# Redesigning a nanobody against SarZ

The target was the HTH-type transcriptional regulator SarZ from Malaciobacter.

Target sequence: MASKTSIIKKQNNTKTNPIYKIASKVYNLNELLKKEVEKLLSSYDIGFAELDLLIVLHEADKKVFKPSDLYDKLQFSSGGITKIIKRLEIKHYIKKEVFLDDLRSKPISITKKGQSLVLELFPKVIHLEKNIFSVLEFEELNITYKSLLKVIKSLK

Starting nanobody, numbered sequentially rather than by an antibody scheme: QVQLVESGGGLVQAGGSLRLSCAASRSTFIILEMGWYRQAPGKQRELVADISTDGITYYADSVKGRFTIARDNAKNTAYLQMNSLKPEDTAVYYCNAEIYIAFGRFLWGQGTQVTVSS

All structures and binding outcomes here were computed, and none was measured.

## 1. T28R and R105Y

Replacing the nanobody's T28 and R105 lowered the ranking. In CDR1, T28 had hydrogen-bonded to target H58. In CDR3, R105 had formed a salt bridge with target D52 and a hydrogen bond to the backbone of target K73. Tyrosine cannot supply that positive charge, but the mutant had no reliable placement, so neither replacement could be singled out. The starting sequence remained the working design.

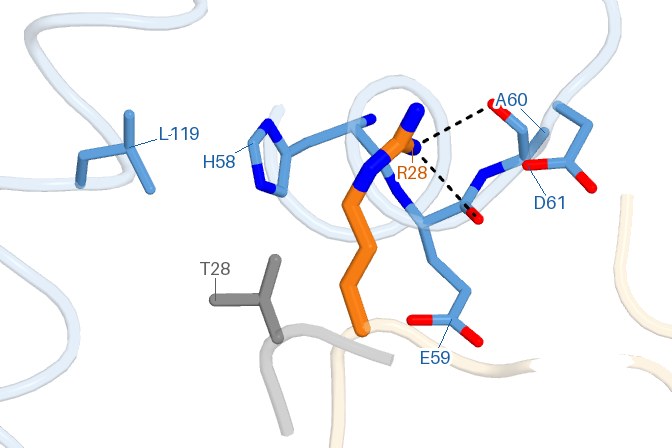
T28R near target H58, E59 and D61, with the old side chain in gray, the new one in orange and target residues in blue. These views use one predicted model apiece and draw its polar contacts as dashes; a bond that most other predictions lack is treated as absent in the text.

## 2. I99V and Y100E

This CDR3 pair ranked lower and was dropped. I99 had only grazed target E59, whereas Y100 had rested against target I126 and hydrogen-bonded to E129. A glutamate facing E129 could be repelled, although the predicted complex was too uncertain to confirm this.

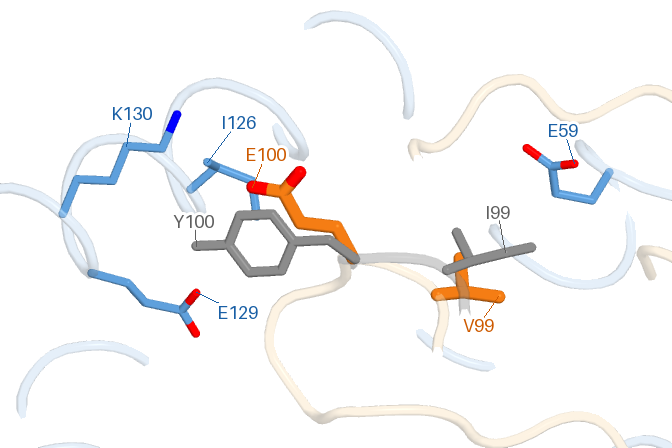
Y100E and I99V with target E59, I126, E129 and K130.

## 3. S27T and F103W

With S27T in CDR1 and F103W in CDR3, the ranking was about unchanged. T27 turned a marginal contact with target E59 into a hydrogen bond. W103 kept phenylalanine's contacts with target F48, D52 and I55, reached L51 and F76, and still bonded to Q75. Meanwhile, the nanobody's framework Y37 lost its hydrogen bond to target K156. The larger ring seemed to fit, but the pair brought no net benefit and was not kept.

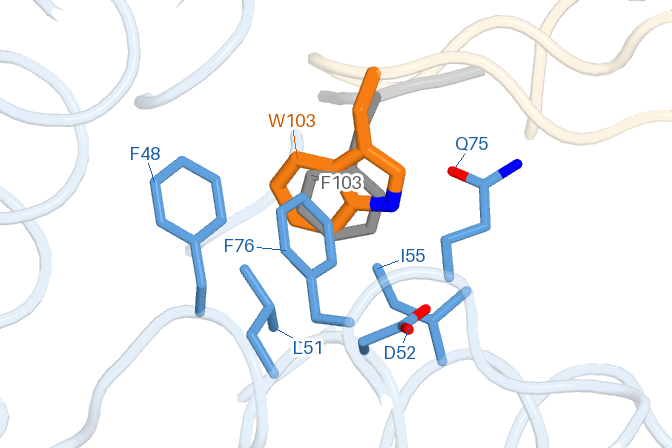
F103W among target F48, L51, D52, I55, Q75 and F76.

## 4. G104P

Predicted binding was stronger with G104P in CDR3. Glycine had hardly met target Q75, while proline formed a backbone hydrogen bond to it. Elsewhere, nanobody I30 gained contact with target F122 and nanobody I56 with target Y145, though nanobody Y37 lost its bond to target K156.

Proline restricts the backbone, so it may have held the loop in a shape that suited the target. This mutant became the working design.

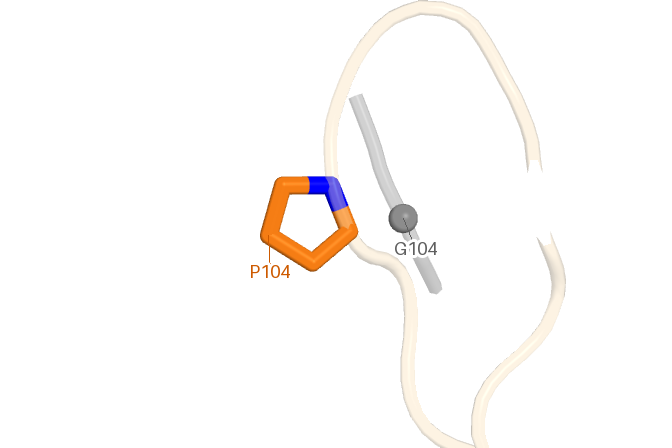
The nanobody's G104P replacement, with no target residues drawn.

## 5. Y58L, Y100K and A102L

The modelled interface deteriorated with Y58L in CDR2 and Y100K and A102L in CDR3. Locally, each looked reasonable. L58 stayed against target K153, and K100 kept contact with target I126 while making a salt bridge to E129. L102 reached target F48, L51, D52, I55 and V125, a largely hydrophobic patch that alanine had only skimmed.

Nanobody F106 also gained contact with target K156, but CDR1 loosened: F29 left target V118, and I30 left target F122. Those losses may have outweighed the gains, and the mutant was set aside.

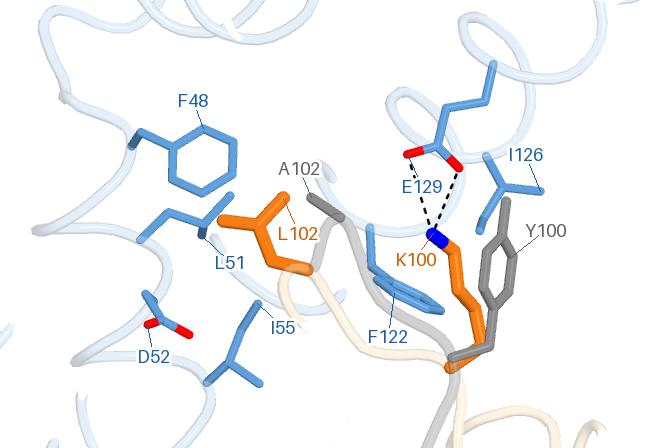
A102L and Y100K with target F48, L51, I55, I126 and E129.

## 6. F29V, Y58F and F106N

These replacements, one in each CDR, ranked far lower and were discarded. F29 had spread across target I55, H58, E59, V118 and F122, a surface that valine is probably too small to cover. Y58 had leaned on target K153, and F106 had brushed target K156. The loss of the ring at position 29 was a plausible cause, but without a trustworthy structure it remained a guess.

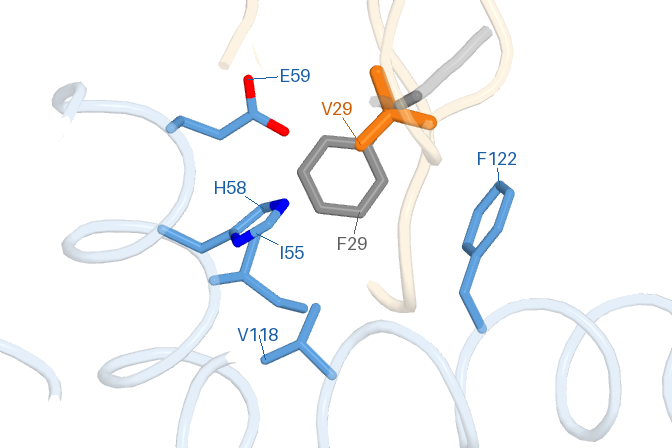
F29V beside target I55, H58, E59, V118 and F122.

## 7. A102L

On its own, A102L was expected to hurt binding. Leucine made firmer contact than alanine with target F48, L51 and I55. However, nanobody Q1 lost its backbone bond to target E59, T28 its bond to target H58, and I30 its contact with target F122. As in mutant 5, extra bulk here coincided with a looser CDR1, suggesting that it disturbed how the loops sat together. The working design kept alanine.

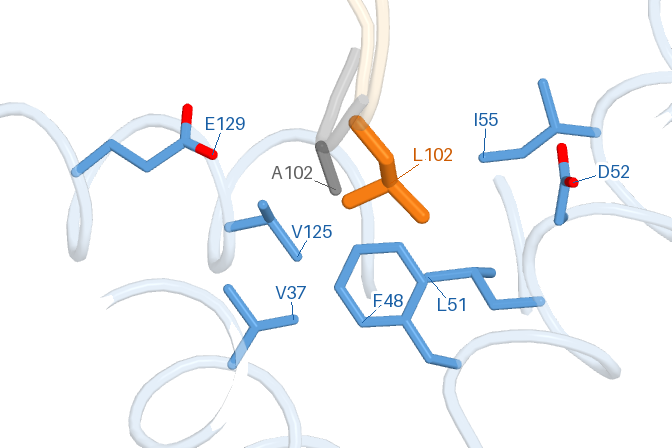
A102L facing target F48, L51, D52, I55 and V125.

## 8. I56Q, Y100E and F103L

Predicted binding was much weaker for this trio, and no dependable arrangement of the complex emerged. In CDR2, I56 had lain against target Y145 and K146. Y100 had engaged target I126 and E129, and F103 had touched target F48, D52, Q75 and F76. The mutant made a hydrophobic contact polar, again put an acid opposite E129 and removed an aromatic ring. Any of these could have contributed, and none was kept.

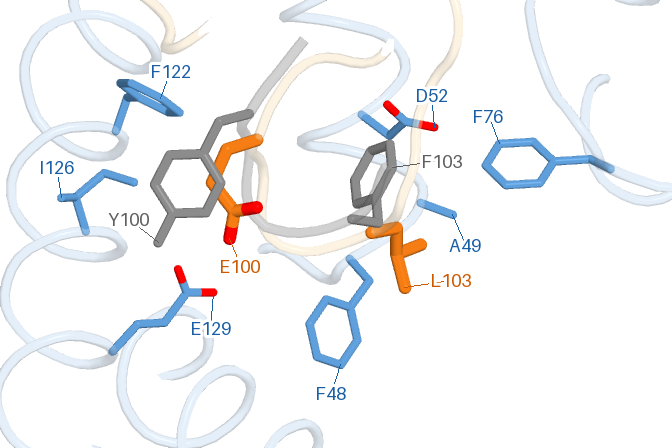
F103L and Y100E with target F48, D52, F76, I126 and E129.

## 9. F103G and P104G

Putting glycine at both CDR3 positions sent the ranking far down. This removed the ring that had met target F48, D52, Q75 and F76, along with the proline whose backbone had bonded to Q75. Adjacent glycines probably left the loop floppier and with little surface to offer, though the model could not place the nanobody with confidence. The working design stayed as it was.

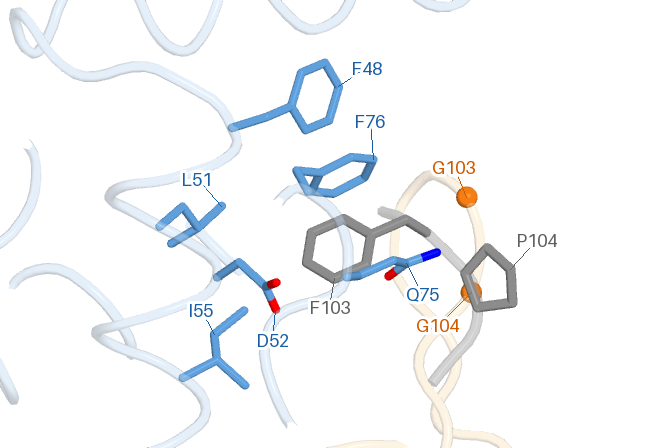
F103G and P104G near target F48, D52, I55, Q75 and F76.

## 10. I56Q, P104Y and R105F

This combination also ranked far lower and was dropped. I56 had contacted target Y145 and K146, while P104 and R105 had bonded to target Q75 and the K73 backbone, respectively. Tyrosine lacks proline's backbone constraint, and phenylalanine's side chain cannot replace arginine's hydrogen bond. The predicted structure was too unreliable to show which change mattered.

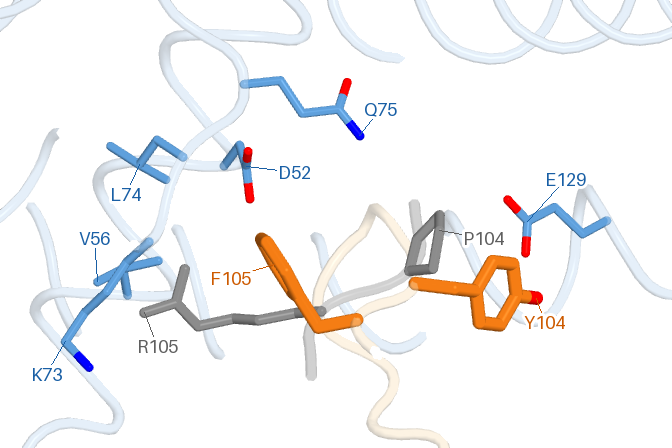
R105F and P104Y with target D52, K73, L74 and Q75.

## 11. Y58L and A102L

Together, these leucines made predicted binding much weaker and were not adopted. Y58 had rested on target K153 and A102 had skimmed the patch around target F48 and L51, but the new contacts could not be resolved. Mutant 5 differed only by also carrying Y100K and had fallen less far, hinting that lysine softened the cost.

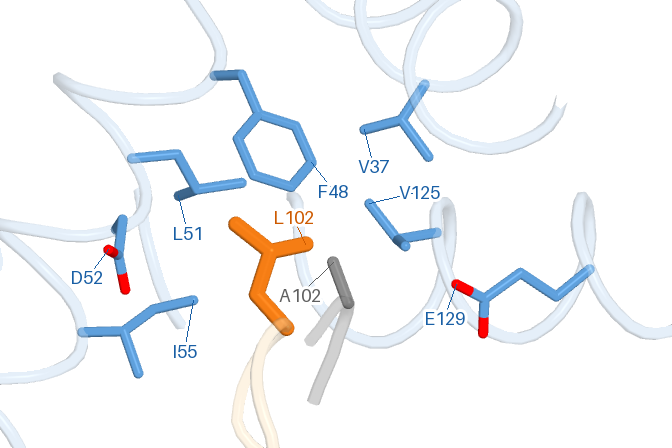
A102L with target V37, F48, L51, I55 and V125.

## 12. Y58L and I101M

The modelled interface improved with Y58L in CDR2 and I101M in CDR3. L58 touched target K156 as well as K153. M101 kept isoleucine's contacts with target I55 and F122 and extended to L51 and L121, as might be expected of a longer, flexible side chain on a hydrophobic surface.

Nanobody D50 traded contact with target K153 for a salt bridge to K156, and F103 regained target I55. Nanobody Q1 lost its backbone bond to target E59, and I56 left target Y145. Neither replacement was tested alone, so the credit belonged to the pair, which entered the working design.

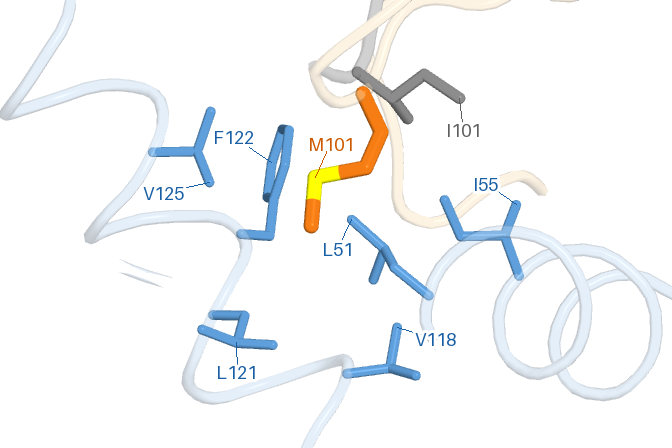
I101M among target L51, I55, L121, F122 and V125.

## 13. F29Y

This single CDR1 replacement ranked far lower and was not kept. Of phenylalanine's contacts with target I55, H58, E59, V118 and F122, tyrosine retained only F122. Nanobody V2 and S27 also lost hold of target E59, and T28 of target H58, although Y100 gained contact with target I126. In this setting, the added hydroxyl seemed hard to accommodate without dislodging CDR1.

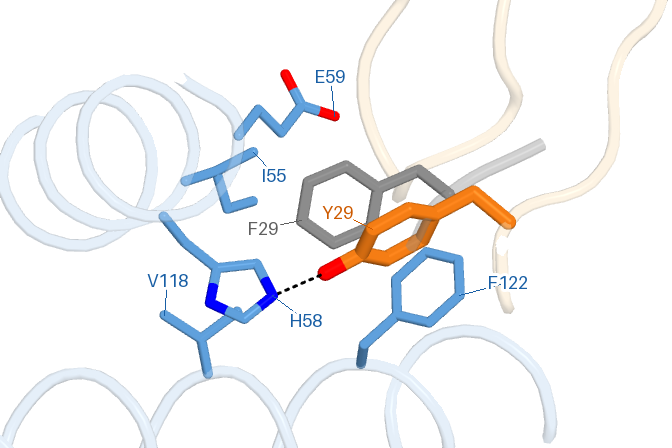
F29Y with target I55, H58, E59, V118 and F122.

## 14. F29Y and F103R

Pairing F29Y with F103R was expected to hurt binding greatly. Y29 touched only target E59 and F122, and the same neighboring contacts vanished as in mutant 13. R103 formed a salt bridge with target D52 and stayed against F48, but gave up I55, Q75 and F76. The new charge pair did not rescue the design, and both replacements were dropped.

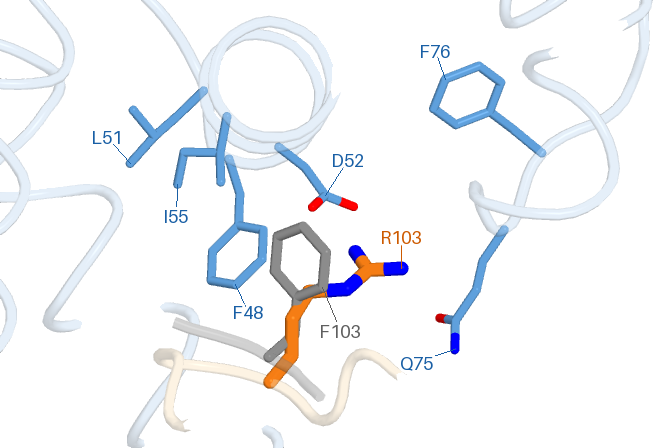
F103R beside target F48, D52, I55, Q75 and F76.

## 15. F29Y and A102L

Predicted binding was much weaker with F29Y and A102L. The nanobody shifted on the target, and Y29 now met target I55, E59 and F122 and hydrogen-bonded to H58. L102 settled against target F48, L51 and D52. Nanobody E33 gained contact with target Y145, and L47 and D50 with target K153, but V2 lost target E59 and T28 lost its bonds to H58 and E59. The contacts did not explain so large a drop. The working design was unchanged.

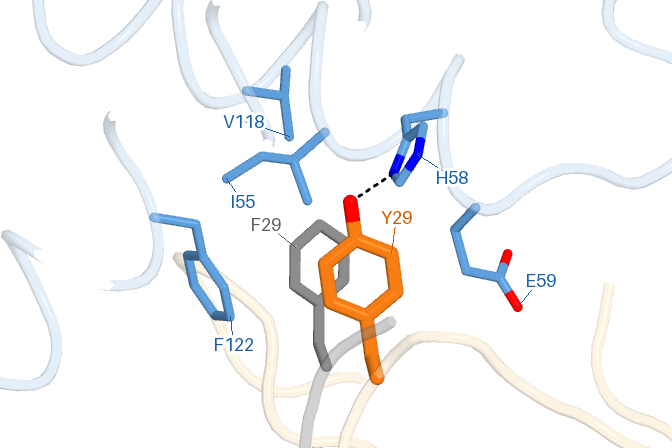
F29Y next to target I55, H58, E59 and F122.

## 16. F29Y, Y100K and A102L

This mutant ranked higher and became the working design. The nanobody again shifted, with Y29 against target I55, E59 and F122 and bonded to H58. L102 contacted target F48, L51, D52 and V125. K100 replaced tyrosine's hydrogen bond to target E129 with a salt bridge and also lay against I126. Framework Y37 gained contacts with target K153 and K156, while nanobody S27 and T28 lost their bonds to the target's H58–E59 stretch.

Only Y100K separated this from mutant 15, so lysine made the difference in this background. Its salt bridge may have anchored a shifted arrangement that could accommodate Y29 and L102.

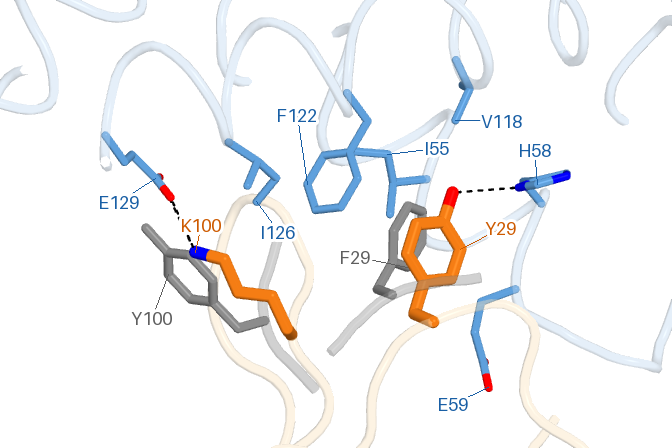
F29Y and Y100K with target I55, H58, E59, F122, I126 and E129.

## The resulting design

Mutant 16 was the best overall, carrying F29Y, Y58L, Y100K, I101M, A102L and G104P. It ranked far above the start, although its predicted interface was only moderately confident.

Final sequence: QVQLVESGGGLVQAGGSLRLSCAASRSTYIILEMGWYRQAPGKQRELVADISTDGITLYADSVKGRFTIARDNAKNTAYLQMNSLKPEDTAVYYCNAEIKMLFPRFLWGQGTQVTVSS

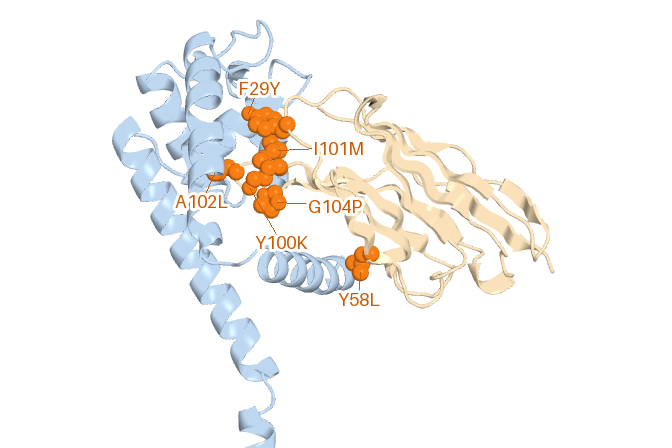
The final complex, with the target in pale blue, the nanobody in pale orange and side chains that differ from the start as orange spheres.

## What the predictions favor against SarZ

The predictions favored hydrophobic CDR3 residues over the target's F48, L51, I55 and V125, flanked by positive charges: nanobody K100 for target E129 and R105 for target D52. Methionine at 101, a ring at 103 and proline at 104 completed that loop. In CDR1, an aromatic residue at 29 covered target I55, E59 and F122. Along the target's Y145–K156 stretch, nanobody I56 and L58 supplied nonpolar contact, while E33, Y37 and D50 offered polar partners.

Mutants with an acid at 100, valine at 29, glutamine at 56, no ring at 103 or no arginine at 105 all ranked lower. These changes look best avoided, though each came with other replacements. Tyrosine at 29 and leucine at 102 each hurt predicted binding alone, and were favored only together with lysine at 100 in the design already carrying L58, M101 and P104.